A methionine lies in a long, proline-rich loop on the surface of the target, a phage N-6-adenine-methyltransferase. This loop is the site for a 78-residue minibinder. All structures and binding effects described here are inferred by computation, and none has been observed in an experiment.

The target sequence is: MNTRFEKSVRSSDEWYTPKEVLKALGRFDLDPCAPIRPLWPTAEVMYDRNMDGLSLKWEGRVWLNPPYSRPLIEQFVRKLAEHGNGIALLFNRCDSKMFQDVIFEKATGMKFLRHRIRFYRPDGTRGDSPGCGSILIAFGVENAEVLKNCSIEGKYVQLN

The starting binder sequence is: EERPFSEEEIALIRERLKRLKKKGKIGEAPPYIVKDGDEYYIYIARKGKIRYLRLKASEFTMEEIFAALEKLVRKVAA

Predicted starting complex, target first:
């Protein structure tokens, strides 16, 4: 398994993105890969992770915290890139084919977070710090401006 | 000044959700209510699409809540 490290610390299957991260980025219309039982909403419409969110229609501003399993993670990121309007939360593993072939080629900008995100467990308790940092990836000019100006600490890098 | 939903109000909401589920308008996953601060989230799902209402007891009558649930169910079905 080429992503065993990320899978062991991922939030999308067993962990929940903190509300303060979502609030800092504004409202999202769709989360195509949401937890089955959300602790708090990530978007107006959530497709649970048991659905084939890849085969469903994506509309509006998308929040993406994809499953860290091959080939699903790349498929979700590619669909977000084709959709052109949203923000993805990924671990800082820029040497992957997904980063080299999709993100660096198609994303508008990214923000390398200063602090590692402590995701929440399904029981509502805060989890441990993950083994690596996180990156927010913006597709679309408006989402890139959000990354530049939001309260989440980090370094913004313009791409396309 | 902000008030929680009463036990009677929660029971009415749960009964309405039970009826909607029984009629097949809500999917197999049971709907649930989550309190977060002074807000309540009522989650419903159908065919894996999850939608919710964000409510405060001071802002809505029970009739308004039931009407909002009906609208939400139609959106989930679409």
């Amino acid at each position: 398994m080429n992503t065993r490290f990320e899978k062991s610390v991922r939030s999308s299957d067993e962990w929940y993105t903190p509300k303060e991260v979502l609030k800092a980025l504004g409202r999202f219309d769709l989360d195509p890969c949401a937890p089955i039982r959300p602790l708090w909403p990530t978007a107006e419409v959530m497709y649970d992770r048991n659905m084939d969110g890849l085969s469903l229609k994506w509309e509006g501003r998308v929040w993406l915290n994809p499953p860290y399993s091959r080939p699903l993670i790349e498929q979700f990121v590619r669909k977000l890139a084709e959709h052109g309007n949203g923000i993805a939360l990924l671990f800082n593993r820029c040497d992957s084919k997904m980063f080299q072939d999709v993100i660096f080629e198609k994303a508008t900008g990214m923000k390398f977070l200063r602090h590692r995100i402590r995701f929440y467990r399904p029981d509502g308790t805060r989890g441990d710090s993950p083994g690596c940092g996180s990156i927010l990836i913006a597709f679309g000019v408006e989402n890139a401006e959000v990354l530049k100006n939001c309260s989440i600490e980090g370094k913004y890098v313009q791409l396309n | 000044e902000e008030r929680p939903f009463s036990e009677e109000e929660i029971a009415l909401i749960r009964e309405r959700l039970k009826r909607l589920k029984k009629k097949g308008k809500i999917g197999e996953a049971p709907p649930y209510i989550v309190k977060d601060g002074d807000e309540y989230y009522i989650y419903i799902a159908r065919k894996g699409k999850i939608r919710y209402l964000r409510l405060k007891a001071s802002e809505f009558t029970m009739e308004e809540i039931f009407a909002a649930l009906e609208k939400l169910v139609r959106k989930v079905a679409a």

The binder presents three strands to the loop. On strand 3, its Ile50 packs against that methionine, Met46, and against target Pro38 and Asp48. Backbone hydrogen bonds join binder Ile50 to target Met46 and binder Gly48 to target Asp48. Binder tyrosines 32, 41, 43 and 52 cover target Pro38, Pro41 and their neighbours, while binder Asp36 forms a salt bridge with target Lys19. Each variant is built on, and compared with, the best design so far, called the template.

In silico, the affinity of the Lys49Arg variant is on par with that of the template. The binder's lysine, on strand 3, lies against target Tyr47. Arginine keeps the positive charge and long reach, which may explain the tie, but the model is too uncertain to assign it contacts. The template is unchanged.

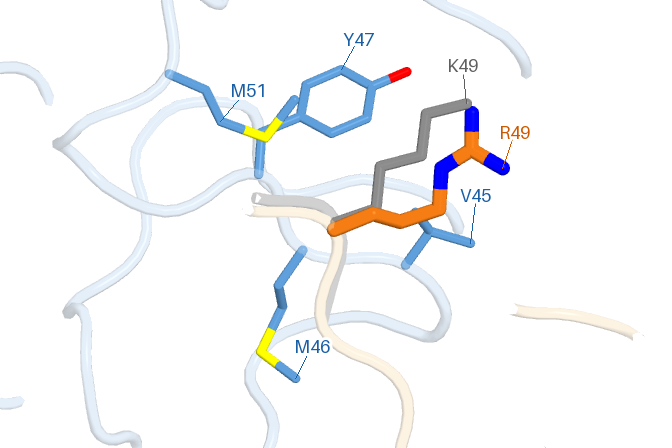
Lys49Arg is shown with the old side chain in gray, the new one in orange, and target Val45, Met46, Tyr47 and Met51 in blue. Dashes in these pictures mark polar contacts in a single prediction; the text follows the consensus of the predictions, so the two can differ.

After Val34Ile, the predicted affinity for the target is about the same. This strand 1 valine only grazes target Leu39. Isoleucine adds one carbon, though where it settles cannot be said with confidence, and the valine stays.

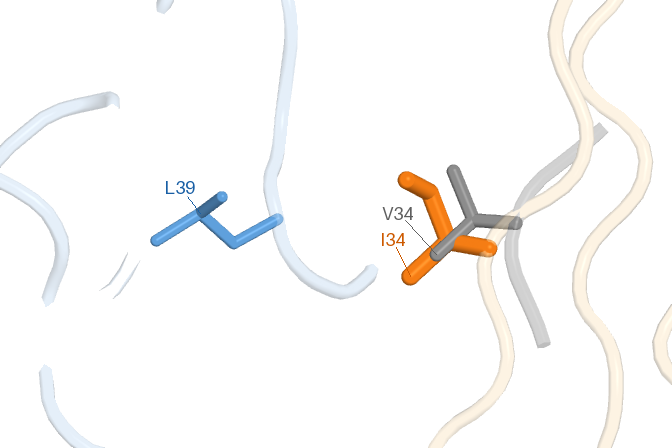
Val34Ile is shown beside target Leu39.

Carrying Arg51Lys+Tyr52Phe, the binder forms a modelled interaction that roughly matches the template's. On strand 3, the arginine rests on target Val45, whereas lysine just brushes Val45 and Glu44. Phenylalanine covers target Pro41, Glu44 and Met46 as tyrosine does, suggesting that the ring supplies most of what position 52 contributes in this template. Neither mutation is kept.

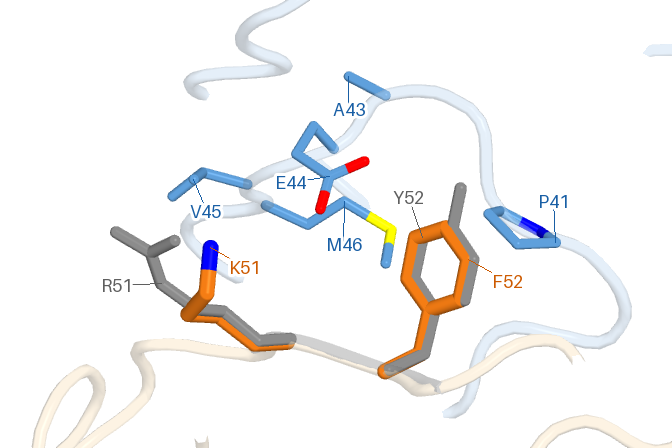
Arg51Lys+Tyr52Phe is shown with target Pro41, Ala43, Glu44, Val45 and Met46.

Variant Ile50Phe is predicted to behave as a weaker binder. The isoleucine fits among target Pro38, Met46 and Asp48, just where the two backbones pair. A rigid aromatic ring may be too bulky for that space, although no reliable arrangement emerges to confirm this. Isoleucine is retained.

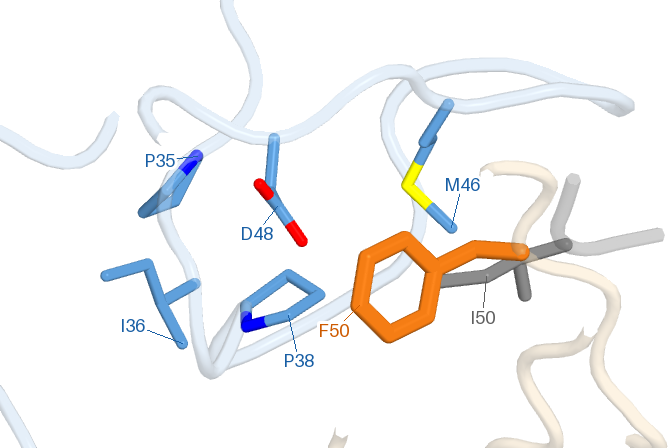
Ile50Phe is shown with target Pro35, Ile36, Pro38, Met46 and Asp48.

Assessed computationally, Tyr43Val underperforms the template. From strand 2, the tyrosine reaches target Pro38 and Met46. The much shorter valine probably cannot span that distance, but its placement is uncertain. The mutation is discarded.

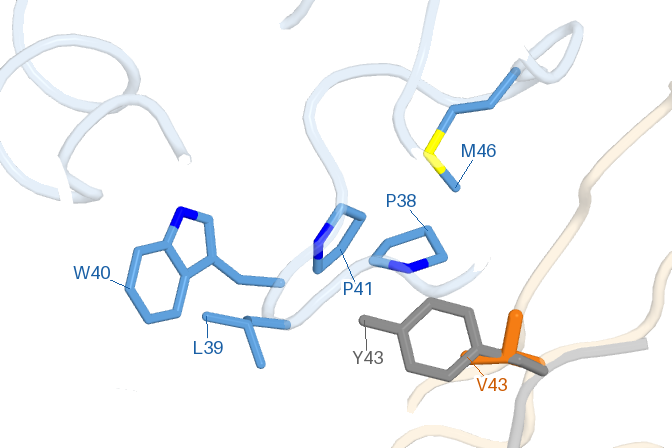
Tyr43Val is laid onto the template's pose, with target Pro38, Leu39, Trp40, Pro41 and Met46.

For Lys47Phe, the computed affinity shows no real departure from the template. Lysine and phenylalanine alike make only glancing contact with target Met51 from this binder loop. Added hydrophobic surface presumably earns little when it has so little to lie against, and the lysine remains.

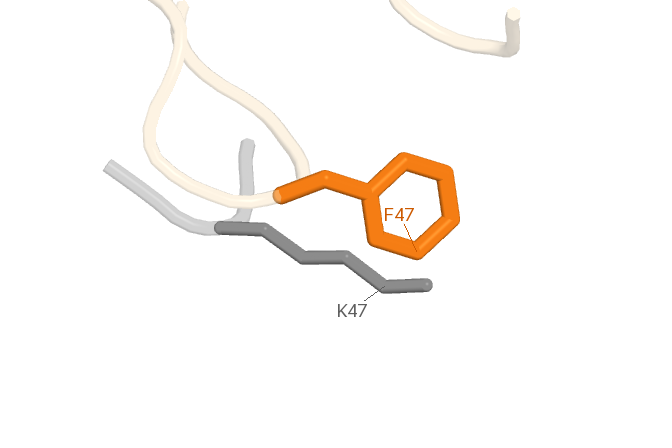
Lys47Phe is shown with no target residue near enough to draw.

In silico, the Arg54Met variant binds about as well as the template. The arginine, on strand 3, scarcely meets target Pro41, and the methionine cannot be placed reliably. The positive charge here appears dispensable, but the mutation is not carried forward.

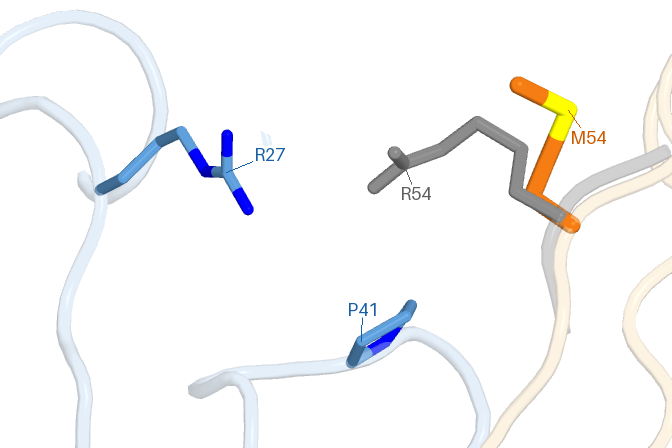
Arg54Met is shown with target Arg27 and Pro41.

After Tyr43Phe+Ile44Val, the predicted affinity is far higher. Phenylalanine keeps the tyrosine's contacts with target Pro38 and Met46 and adds Trp40 and Pro41. Without its hydroxyl, the ring may settle more fully into this nonpolar stretch. Its strand 2 neighbour at position 44 has no consistent target contact as either isoleucine or valine, yet it could influence the binder's own packing, so the gain belongs to the pair. Both mutations enter the template.

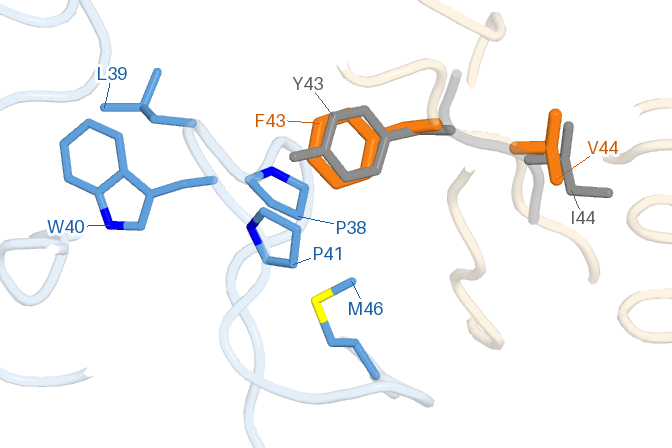
Tyr43Phe+Ile44Val is shown with target Pro38, Leu39, Trp40, Pro41 and Met46.

Carrying Lys49Leu, the binder is expected to interact more strongly with the target. In the current template the lysine touches target Val45 and Tyr47, while leucine touches only Tyr47, so wider contact is not the explanation. More plausibly, leucine covers the tyrosine without bringing a charged group to a partly buried position. This variant becomes the template.

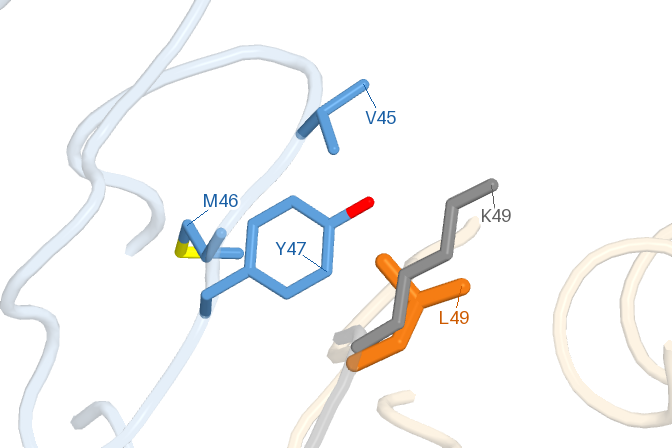
Lys49Leu is shown with target Val45, Met46 and Tyr47.

Variant Ala29Asp behaves in the model as an improved binder. The alanine, in a binder loop, hardly reaches target Arg37. Aspartate packs against that arginine and forms a salt bridge with it, and this pairing of opposite charges at the rim of the site is the likely source of the gain. Asp29 joins the template.

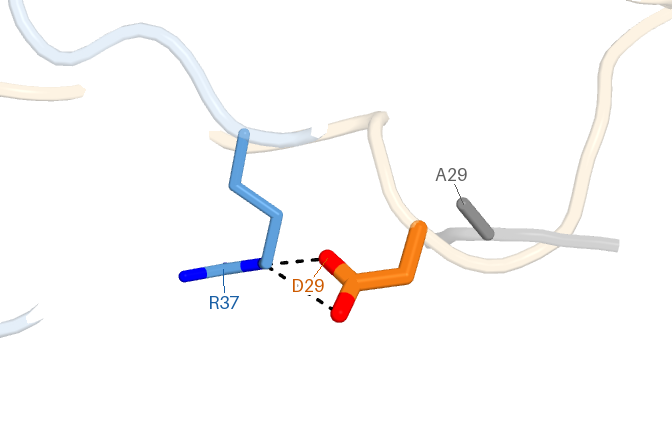
Ala29Asp is shown beside target Arg37.

With Tyr32Ser+Ile50Met, the binder is predicted to underperform the template. On strand 1, Tyr32 lies against target Arg37 and hydrogen bonds to the backbone of Arg37 and Pro38, whereas serine makes no lasting contact. Methionine at binder position 50 preserves the backbone bond and the packing on target Ile36, Pro38 and Met46, but loses Asp48.

The effects also spread. Binder Phe43 loses target Leu39, and binder Arg51 loses target Val45. New contacts, from binder Asp29 to target Ile36 and Arg37 and from binder Pro31 to Arg37, apparently do not compensate. This variant alone cannot divide the loss between its mutations, and both are dropped.

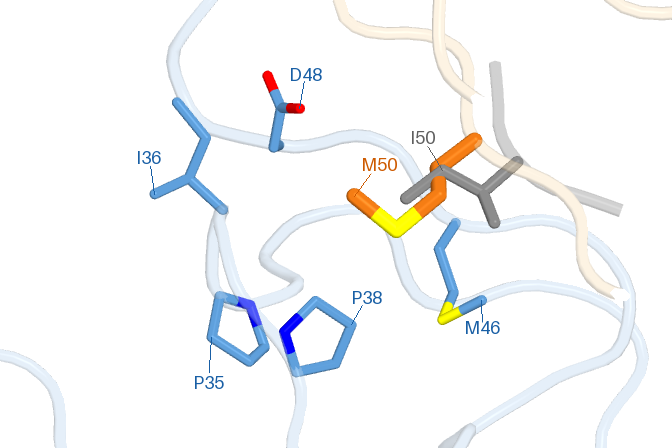
The Ile50Met mutation of this pair is shown with target Pro35, Ile36, Pro38, Met46 and Asp48.

For Leu49Arg, the computed affinity declines steeply from the template. Arginine still lies against target Tyr47, but a hydrogen bond that the template makes from binder Tyr52 to target Glu44 disappears, and binder Asp29 comes near the like charge of target Asp48. The earlier tie between arginine and lysine fits this result: both are cations, and the position seems to prefer a nonpolar side chain to either. Leucine stays.

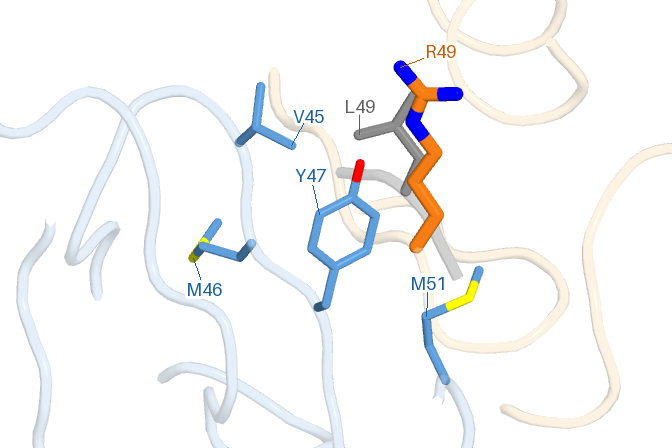
Leu49Arg is shown with target Val45, Met46, Tyr47 and Met51.

In silico, the affinity of Lys18Val+Pro31Ala is level with the template's. Binder position 18 is in the first helix and position 31 is in a loop. Neither engages the target steadily before or after mutation, which is consistent with the neutral result. The pair is set aside.

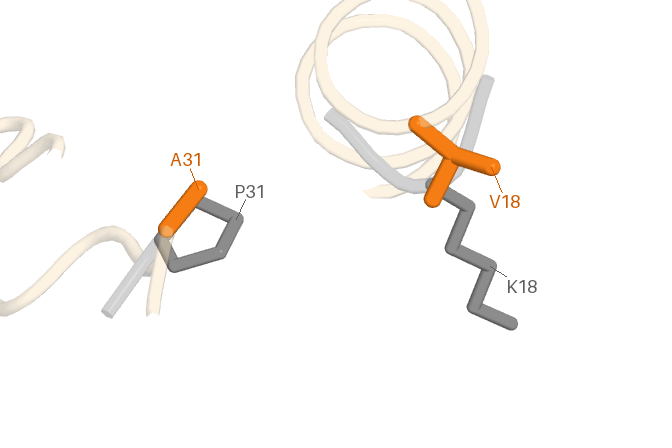
Lys18Val+Pro31Ala is shown with no target residue within drawing distance.

After Tyr32Met, the modelled affinity is lower. Methionine has neither the ring that rests on target Arg37 nor a hydroxyl to offer the backbone of Arg37 and Pro38, and it finds no stable contact of its own. Binder Phe43 also loses target Leu39. The tyrosine, which is kept, may therefore help to seat the neighbouring strand as well as its own.

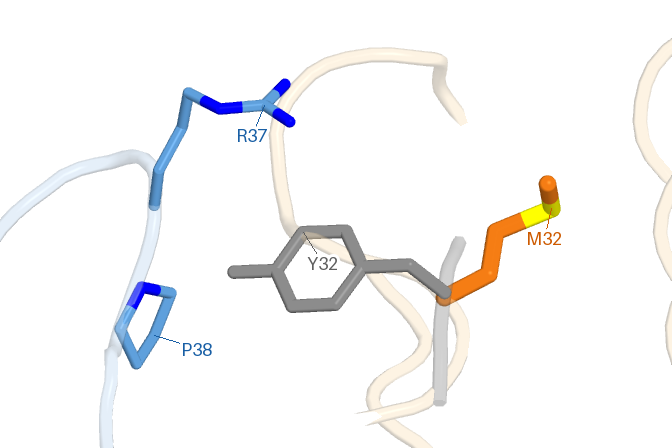
Tyr32Met is shown with target Arg37 and Pro38.

Carrying Gly27Pro, the binder forms a weaker predicted interaction than the template does. Neither residue holds a target contact from this binder loop, so direct contacts do not explain the decline. Proline restricts the backbone far more than glycine and may shift the fold slightly, as the lost contact between binder Phe43 and target Leu39 suggests. Glycine is retained.

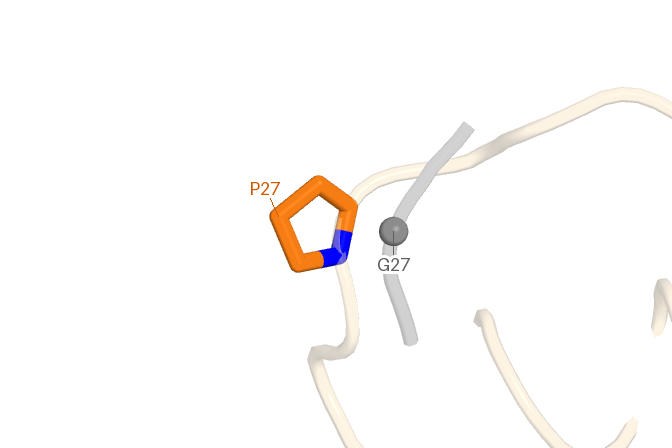
Gly27Pro is shown with no target residue close enough to appear.

Variant Glu28Asp behaves computationally as a near equivalent of the template. The mutation shortens a side chain in the same binder loop while preserving its charge, and neither form has a persistent partner on the target. Glutamate remains.

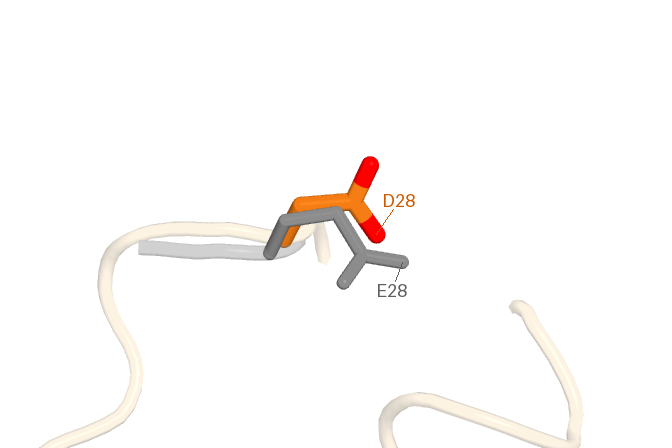
Glu28Asp is shown without target residues, none being near enough to draw.

Assessed on its own in the model, Ile50Met underperforms the template. Methionine again keeps the backbone bond to target Met46 and the packing on Ile36, Pro38 and Met46, while giving up Asp48. Binder Leu49 gains target Met51, but binder Phe43 and Arg51 lose target Leu39 and Val45, respectively. Since phenylalanine also fares worse here, hydrophobicity alone seems insufficient, and the compact, branched shape of isoleucine probably matters. The mutation is not adopted.

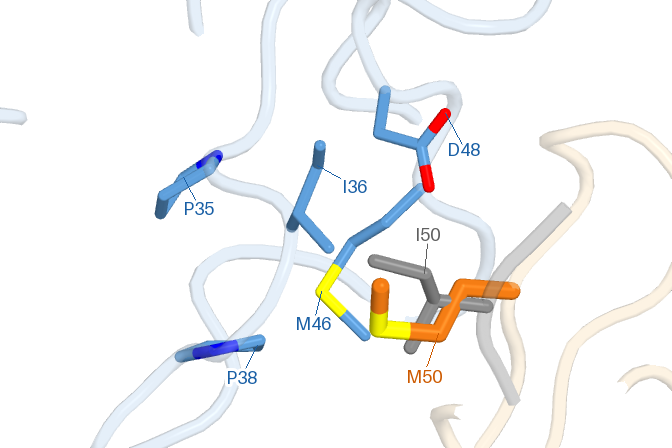
Ile50Met is shown with target Pro35, Ile36, Pro38, Met46 and Asp48.

The best design overall carries Ala29Asp+Tyr43Phe+Ile44Val+Lys49Leu. It is predicted to bind far better than the starting design, and its interface is modelled with confidence.

Its sequence is: EERPFSEEEIALIRERLKRLKKKGKIGEDPPYIVKDGDEYYIFVARKGLIRYLRLKASEFTMEEIFAALEKLVRKVAA

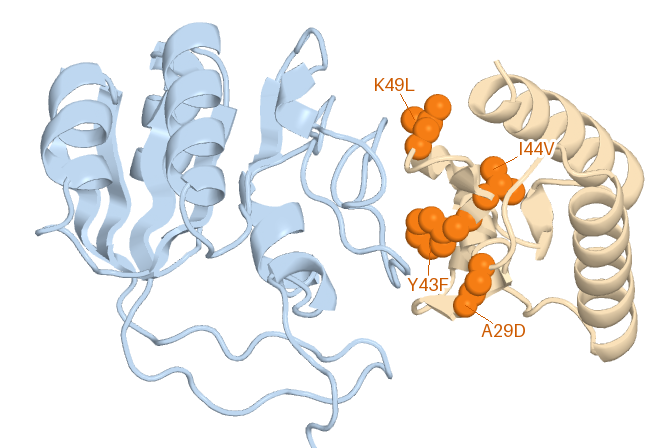
The final complex is shown with the target in pale blue, the binder in pale orange, and the side chains that differ from the start as orange spheres.

Against this target, the predictions favor a binder that pairs its backbone with target Met46 and Asp48 and fits nonpolar side chains closely around Met46 and Pro38. At the centre, that means isoleucine at binder position 50 and an aromatic ring at 43, best as phenylalanine, which is tested only together with valine at 44. Around them, the favored binder residues are leucine at 49 against target Tyr47, aspartate at 29 opposite target Arg37, and tyrosine at 32 to hydrogen bond with the loop's backbone. Binder position 52 covers target Pro41, Glu44 and Met46 with a ring, and in the starting design phenylalanine there, alongside lysine at 51, does about as well as tyrosine. Binder Tyr41 and Asp36 contact target Pro41 and Lys19 in both the starting and final designs, although no variant tests their importance.

The predictions disfavor a small side chain such as valine at binder position 43, phenylalanine or methionine at 50, a positive charge at 49, loss of the tyrosine at 32, and proline in place of Gly27. The mutations tried at binder positions 18, 28, 31, 34, 47 and 54, all at or beyond the edge of the interface, leave the computed affinity about where it is.